# Fitting a nanobody to a RusA endonuclease

The surface this nanobody covers is an exposed β-strand, flanked by helices and loops, on a RusA family crossover junction endodeoxyribonuclease from Cyanophyceae. Every structure and binding effect here is computed, not measured.

Target sequence: MTVRQEAEKYWLSEQKATTGFVMLQVTYFYDAIAIDVDNIVKPIQDAIIGLAYVDDDQITDVLVRKRNLSSNFRIENMTSTLAEGFSRGNEFLHIVVTDAPDQEVLI

Starting nanobody: QVQLVESGGGLVQAGGSLRLSCAASRRTFPIHERAWFRQAPGKEREFVAKIDTGTGTPTYGDSVKGRFTISRDKGKNTVYLQMDSLKPEDTAVYYCAASRIFKGSGIIIEIEYWGQGTQVTVSS

The two are predicted to dock like this:
Amino acid sequence: MTVRQEAEKYWLSEQKATTGFVMLQVTYFYDAIAIDVDNIVKPIQDAIIGLAYVDDDQITDVLVRKRNLSSNFRIENMTSTLAEGFSRGNEFLHIVVTDAPDQEVLI
Amino acid sequence: QVQLVESGGGLVQAGGSLRLSCAASRRTFPIHERAWFRQAPGKEREFVAKIDTGTGTPTYGDSVKGRFTISRDKGKNTVYLQMDSLKPEDTAVYYCAASRIFKGSGIIIEIEYWGQGTQVTVSS
Repeated sequence: MTVRQEAEKYWLSEQKATTGFVMLQVTYFYDAIAIDVDNIVKPIQDAIIGLAYVDDDQITDVLVRKRNLSSNFRIENMTSTLAEGFSRGNEFLHIVVTDAPDQEVLI
Repeated sequence: QVQLVESGGGLVQAGGSLRLSCAASRRTFPIHERAWFRQAPGKEREFVAKIDTGTGTPTYGDSVKGRFTISRDKGKNTVYLQMDSLKPEDTAVYYCAASRIFKGSGIIIEIEYWGQGTQVTVSS
């Protein structure tokens, strides 16, 4: 099942997308061998048009990363959503859209 | 678009109380979580409290457990943060947040909305 197919399940009932600038964060929690991080970003950006934002030119910042489910890492802010993702024991994508960083500041 | 507006911040003596409010704009879709975060100057933003809008279940950060209470009104468009036994260390800009959450097979999508913040200053 693609990211687009999952987003479309909610589209008809949730038609209000964000119109301001946004940041996209993608974390790929993989089980064995993952594809390169740069190959997952564009399909995701395109797939959530209409759900998260109206036009992908609203995206000013992208953070994409992958993490091996079998390795040790610490999550500073474990949410119930992330905990549920981990409890299933399979690889998953965590996609977050939030307000863009201050456009007058570059860190 | 969800617009969030915080209010109720201000100056208070240590040991005192404040109640923050966060009003959300009208919308045609559900919000799945409402939360409060805070940020003191020179520090990273810190989780304070959240409430699951379906179950009403609250969760608190360790630094505020037992002193702060998150709640929501009957219309469920406004969430509150009751802050009791305030300490100078609670001084920060307090932000409310709202999240839309979509879960599928192997996919979690979160869309976050943030308010502009309200200043809370606790004098010693």

Numbering is sequential along each chain and follows no antibody scheme. The binder's CDR3 loop pairs with the strand through backbone hydrogen bonds to target L93, I95 and V97. Each candidate is made from, and compared with, the running best, initially the starting nanobody. Mutations carry forward only where stated.

## CDR3 and its flanks

What follows from T28N and R100Y, when T28 grazes target K16 and R100 hydrogen-bonds to the backbone of target L51? The candidate is a far poorer predicted binder, with no reliable placement on the target. Losing arginine's bond may contribute.

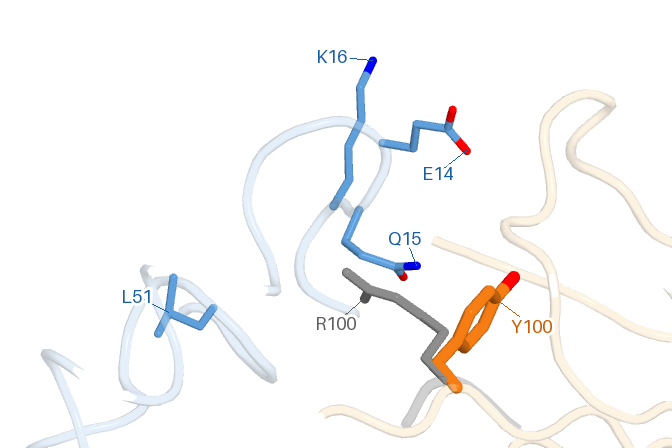
R100Y near target K16 and L51, with the old side chain gray, the new one orange and target residues blue. In every panel, a dashed line is a polar contact in that particular model; the discussion ignores those that don't recur across predictions.

G106 pairs with the backbone of target L93, while Y113 has no steady contact. How do G106T and Y113P fare? They are expected to hurt greatly, and the binding position becomes uncertain. Branched threonine or rigid proline may distort the loop.

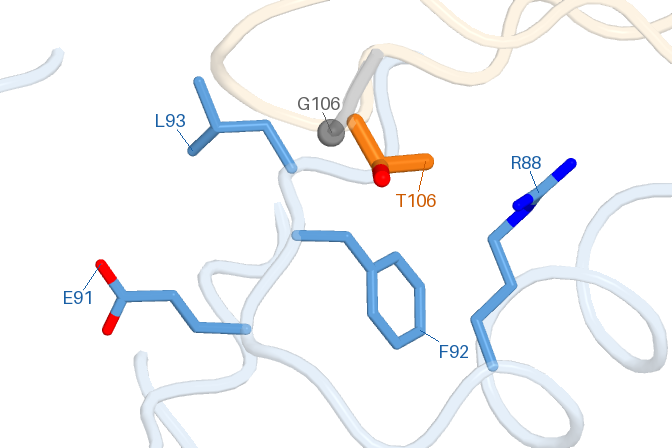
G106T beside target F92 and L93.

What about I101L and K103Q, where I101 brushes target T81 and K103 forms a salt bridge with target E84? This is a much poorer predicted binder, without a dependable modelled complex. Neutral glutamine cannot keep the salt bridge, a plausible cost.

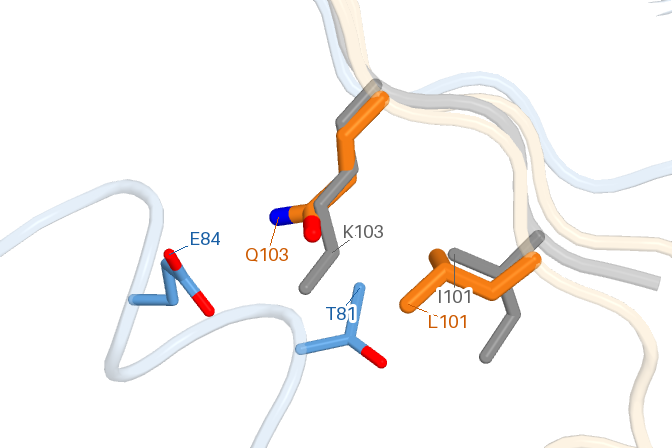
K103Q and I101L with target T81 and E84.

## Along the paired strand

I107 lies against target V3 and E6, and E112 against target V96 and T98. What do I107W and E112Y do? They give a better predicted binder and carry forward. W107 keeps its neighbors, reaches target A7 and hydrogen-bonds to E6, while Y112 retains glutamate's contacts. Binder R45 also gains a salt bridge with target D99. Fuller coverage of the helix may explain the gain, though neither mutation is tested alone.

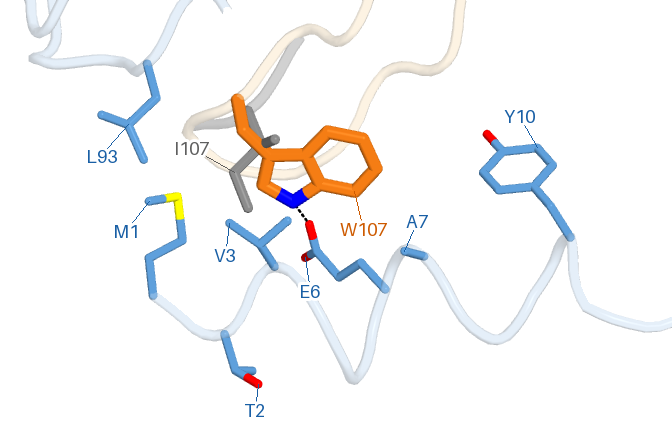
I107W among target V3, E6 and A7.

F102 touches target Y10 and L51, G106 pairs with target L93, and I108 meets target T81, F92 and H94. What comes of F102W, G106D and I108P? They are expected to hurt badly, leaving no trustworthy pose. Proline lacks the amide hydrogen used in strand pairing, making it a likely culprit.

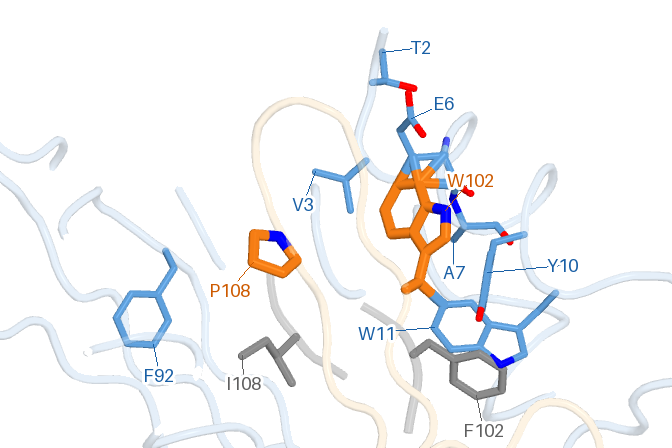
F102W and I108P with target Y10 and F92.

How do F102I, G104Q and Y112S compare, given that F102 contacts target Y10 and L51, G104's backbone bonds to target R88, and Y112 covers target V96 and T98? The result is a far poorer predicted binder. Q104 reaches target E6, but I102 loses Y10 and S112 loses V96. The binder's hydrogen bonds to E6 and salt bridge to D99 also vanish, so the cost may be cumulative.

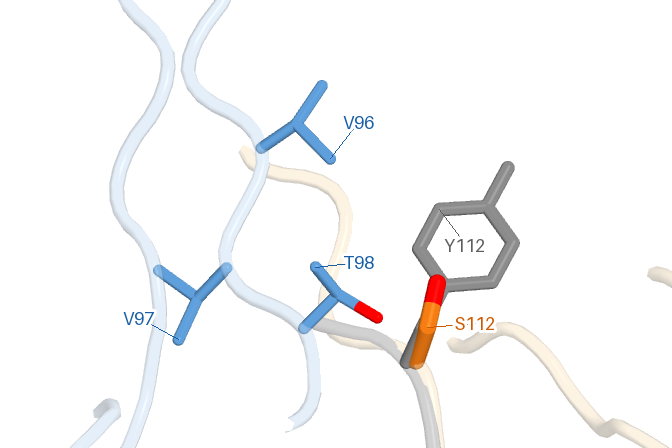
Y112S beside target V96, V97 and T98.

F29 rests on target Q15, I109 on target I95, and I111 on target L51, A52 and V97. What happens with F29D, I109K and I111R? The trio is expected to hurt severely, and no credible complex emerges. Charges at 109 and 111 probably suit their nonpolar surroundings poorly.

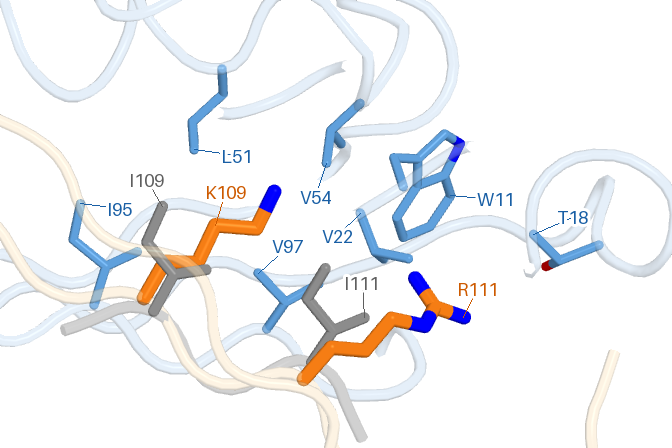
I111R and I109K near target L51, I95 and V97.

W107 contacts target V3, E6 and A7, I108 meets target T81, F92 and H94, and Y113 skims target K16 and T18. Where do W107V, I108S and Y113L lead? They yield a much poorer predicted binder of uncertain placement. Shrinking two adjacent interface residues may remove too much buried surface.

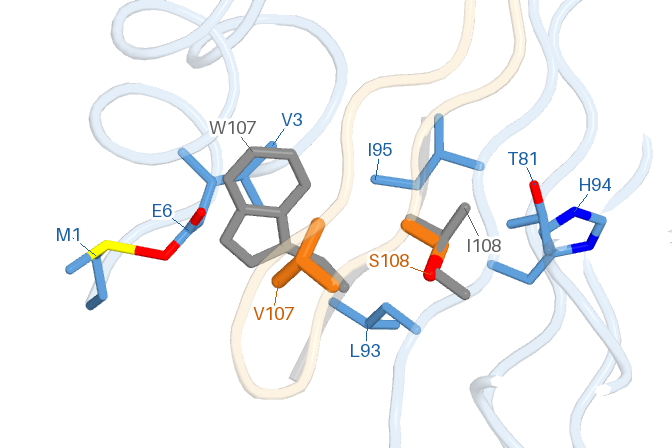
I108S and W107V with target V3, E6, T81 and H94.

What if I108S, at that same site, instead accompanies R100L, replacing the arginine bonded to target L51? The pair is expected to hurt. S108 keeps the strand pairing and target T81 but loses F92 and H94, while L100 touches target K16. Backbone pairing apparently cannot make up for the lost side-chain contacts.

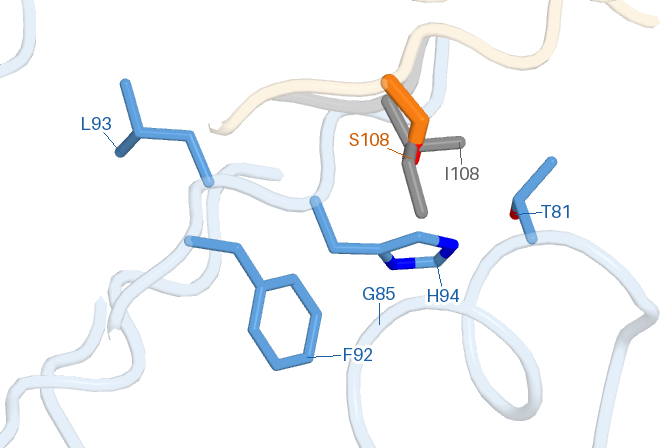
I108S near target T81, F92 and H94.

S105's backbone bonds to target E6, I108 adjoins target F92, and Y112 covers target V96 and T98. What is the effect of S105F, I108E and Y112G? This candidate is a far poorer predicted binder and cannot be placed reliably. A partly buried charge at 108 and a flexible glycine in the strand could both contribute.

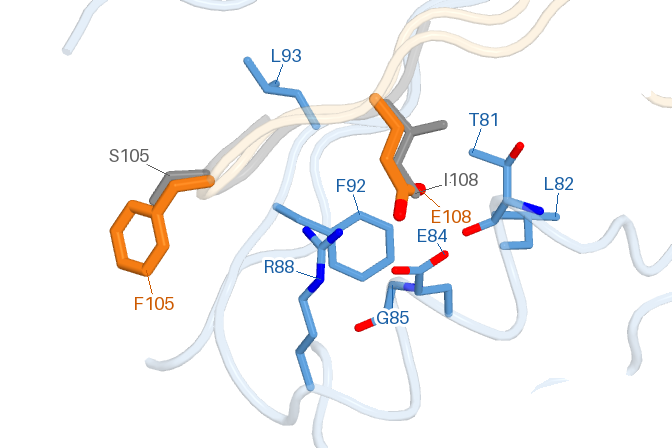
I108E and S105F with target E84, R88 and F92.

## Where strand meets helix

With G106 paired to target L93 and I108 against target T81, F92 and H94, how do G106N and I108F fare? They are expected to help, and both join the running best. Strand pairing persists, and F108 gives up H94 while adding target E84, G85 and R88. The ring plausibly fills the space between strand and helix, although N106 may share the credit.

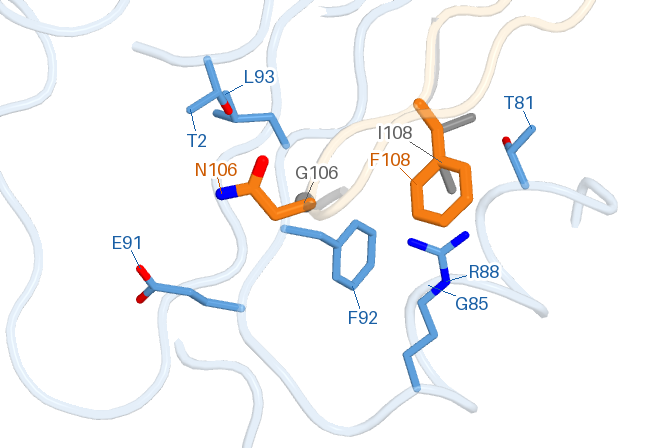
I108F and G106N among target G85, R88, F92 and L93.

F102 touches target Y10 and L51, while E110 hydrogen-bonds to target T79, T81 and H94 and lies against V96. What do F102Y and E110N bring? They make a poorer predicted binder. Y102 gains a bond to target E14, but N110 loses T79 and V96, and the binder's bonds to target D99 disappear. Asparagine may be too short for glutamate's network.

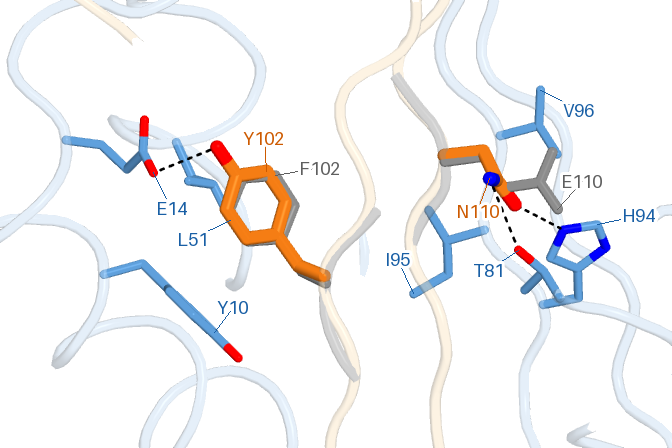
E110N and F102Y with target Y10, E14, T81 and H94.

What of S105G and F108L, when S105 bonds to target E6 and R88, and F108 spans target F92 and the neighboring helix? They are expected to hurt. G105 loses E6, and L108 no longer reaches target E84 or G85. Both smaller residues seem to leave useful surface uncovered.

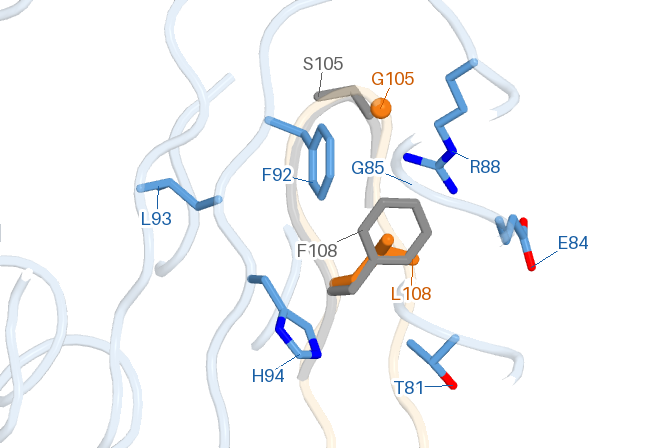
F108L and S105G near target E84, G85 and R88.

W107 and E110 hydrogen-bond to target E6 and H94 respectively, among other contacts, and I111 meets target L51, A52 and V97. How do W107I, E110L and I111W turn out? The candidate is a poorer predicted binder. W111 trades L51 for target W11 and V54, I107 touches only target L93, and L110 makes no side-chain hydrogen bonds. The new nonpolar contacts probably fail to repay the polar losses.

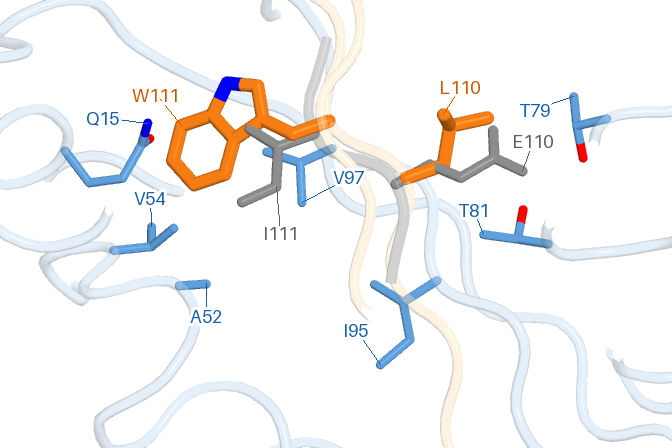
E110L and I111W with target A52, V54, T79 and V97.

## Around the rim

N106 pairs with target L93, and Y113 lightly brushes target K16 and T18. What results from N106Y and Y113M? They are expected to hurt greatly. Y106 adds contacts with target M1, T2 and V3, M113 has no steady partner, and binder K50 and W114 each lose a hydrogen bond. These contacts do not readily explain so large a drop.

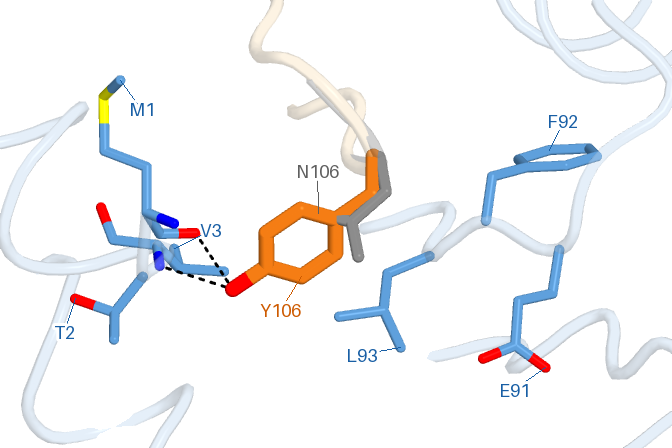
N106Y beside target M1, T2, V3 and L93.

R100 now only grazes target K16 and L51, while I111 sits against target L51, A52 and V97. What do R100L and I111L change? They produce a far poorer predicted binder. L100 touches target Q15, L111 loses L51, and binder E110 loses its bond to target T79. Uncovering L51 may matter, but the mutations' effects cannot be separated.

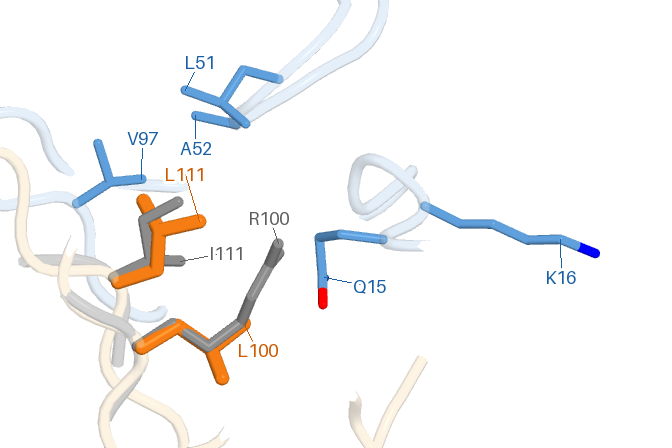
I111L and R100L near target Q15, L51 and V97.

F29 now leans on target K16, S99 has no lasting contact, and F102 touches target Y10 and L51. How do F29D, S99V and F102I fare? This is a better predicted binder and becomes the running best. D29 skims target Q15, V99 has no steady partner, I102 keeps both neighbors, and binder E33 regains a bond to target S80. The contacts leave the cause unclear, but the earlier setbacks involving F29D and F102I evidently depend on context.

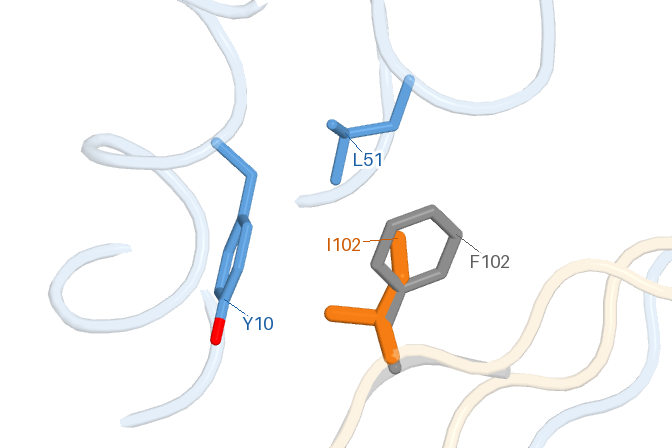
F102I with target Y10 and L51.

What follows from S105Y and Y113R, with S105 bonded to target E6 and R88 and Y113 lacking a steady partner? The pair is expected to hurt. R113 reaches target T18, but Y105 keeps only the bond to R88. As with glycine here, losing E6 may be the cost.

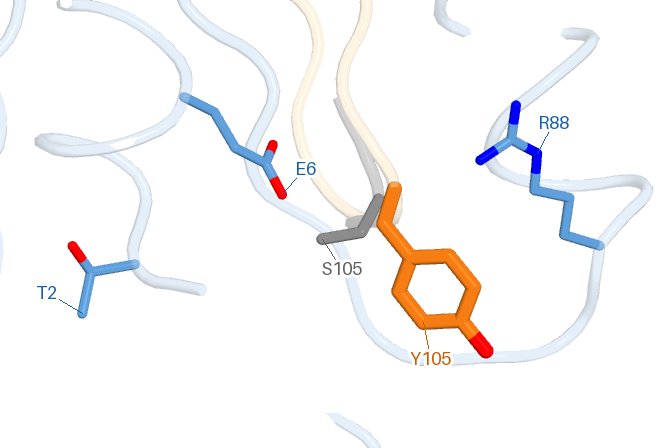
S105Y near target T2, E6 and R88.

I102 contacts target Y10 and L51, F108 lies between target G85 and F92, and Y112 covers target V96 and T98. What about I102L, F108L and Y112E? They give a much poorer predicted binder. L102 loses L51 and L108 loses G85. E112 adds a bond to T98, but binder R45 and W114 lose theirs to target D99, perhaps because glutamate repels that aspartate.

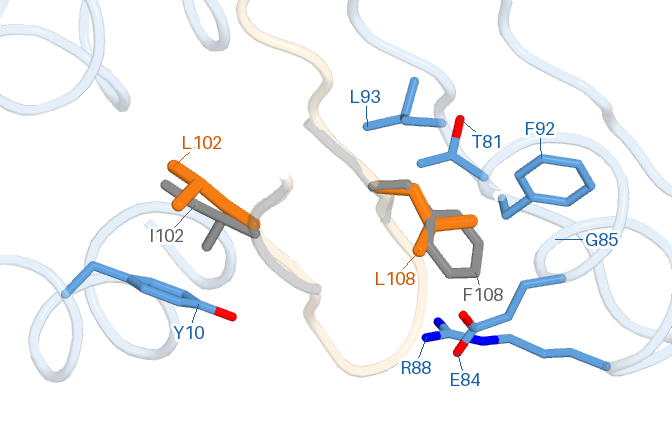
F108L and I102L with target Y10, G85 and F92.

## The whole interface

The overall best carries F29D, S99V, F102I, G106N, I107W, I108F and E112Y. It is a far better predicted binder than the start, with a confidently modelled interface.

Final nanobody: QVQLVESGGGLVQAGGSLRLSCAASRRTDPIHERAWFRQAPGKEREFVAKIDTGTGTPTYGDSVKGRFTISRDKGKNTVYLQMDSLKPEDTAVYYCAAVRIIKGSNWFIEIYYWGQGTQVTVSS

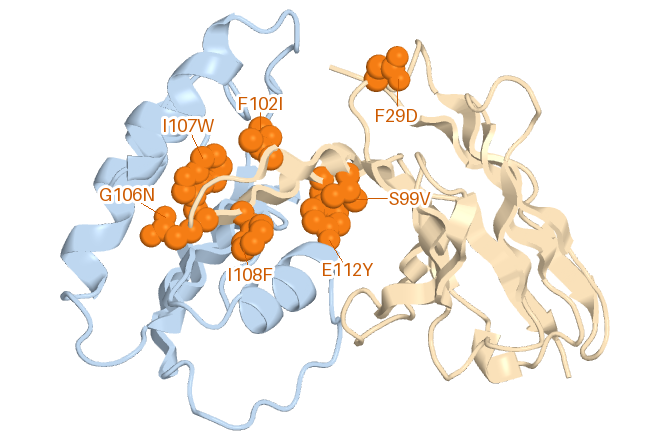
The final complex, with the target pale blue, the binder pale orange and side chains that differ from the start as orange spheres.

The predictions favor a CDR3 whose backbone at 106, 108, 110 and 112 pairs with target L93, I95 and V97. Since mutations always come in groups, individual preferences are inferences. Aromatics appear to suit binder 107 against target V3 and E6, 108 between target F92 and the helix, and 112 over target V96 and T98. Isoleucines at 102, 109 and 111 cover nonpolar surface.

The favored polar contacts join binder R100 to target L51's backbone, K103 to target E84, S105 to target E6, E110 to target T79, T81 and H94, and R45 and W114 to target D99. The predictions disfavor proline in the paired strand, charges at 108, 109 or 111, smaller residues at the aromatic positions, and trading hydrogen bonds for bulk.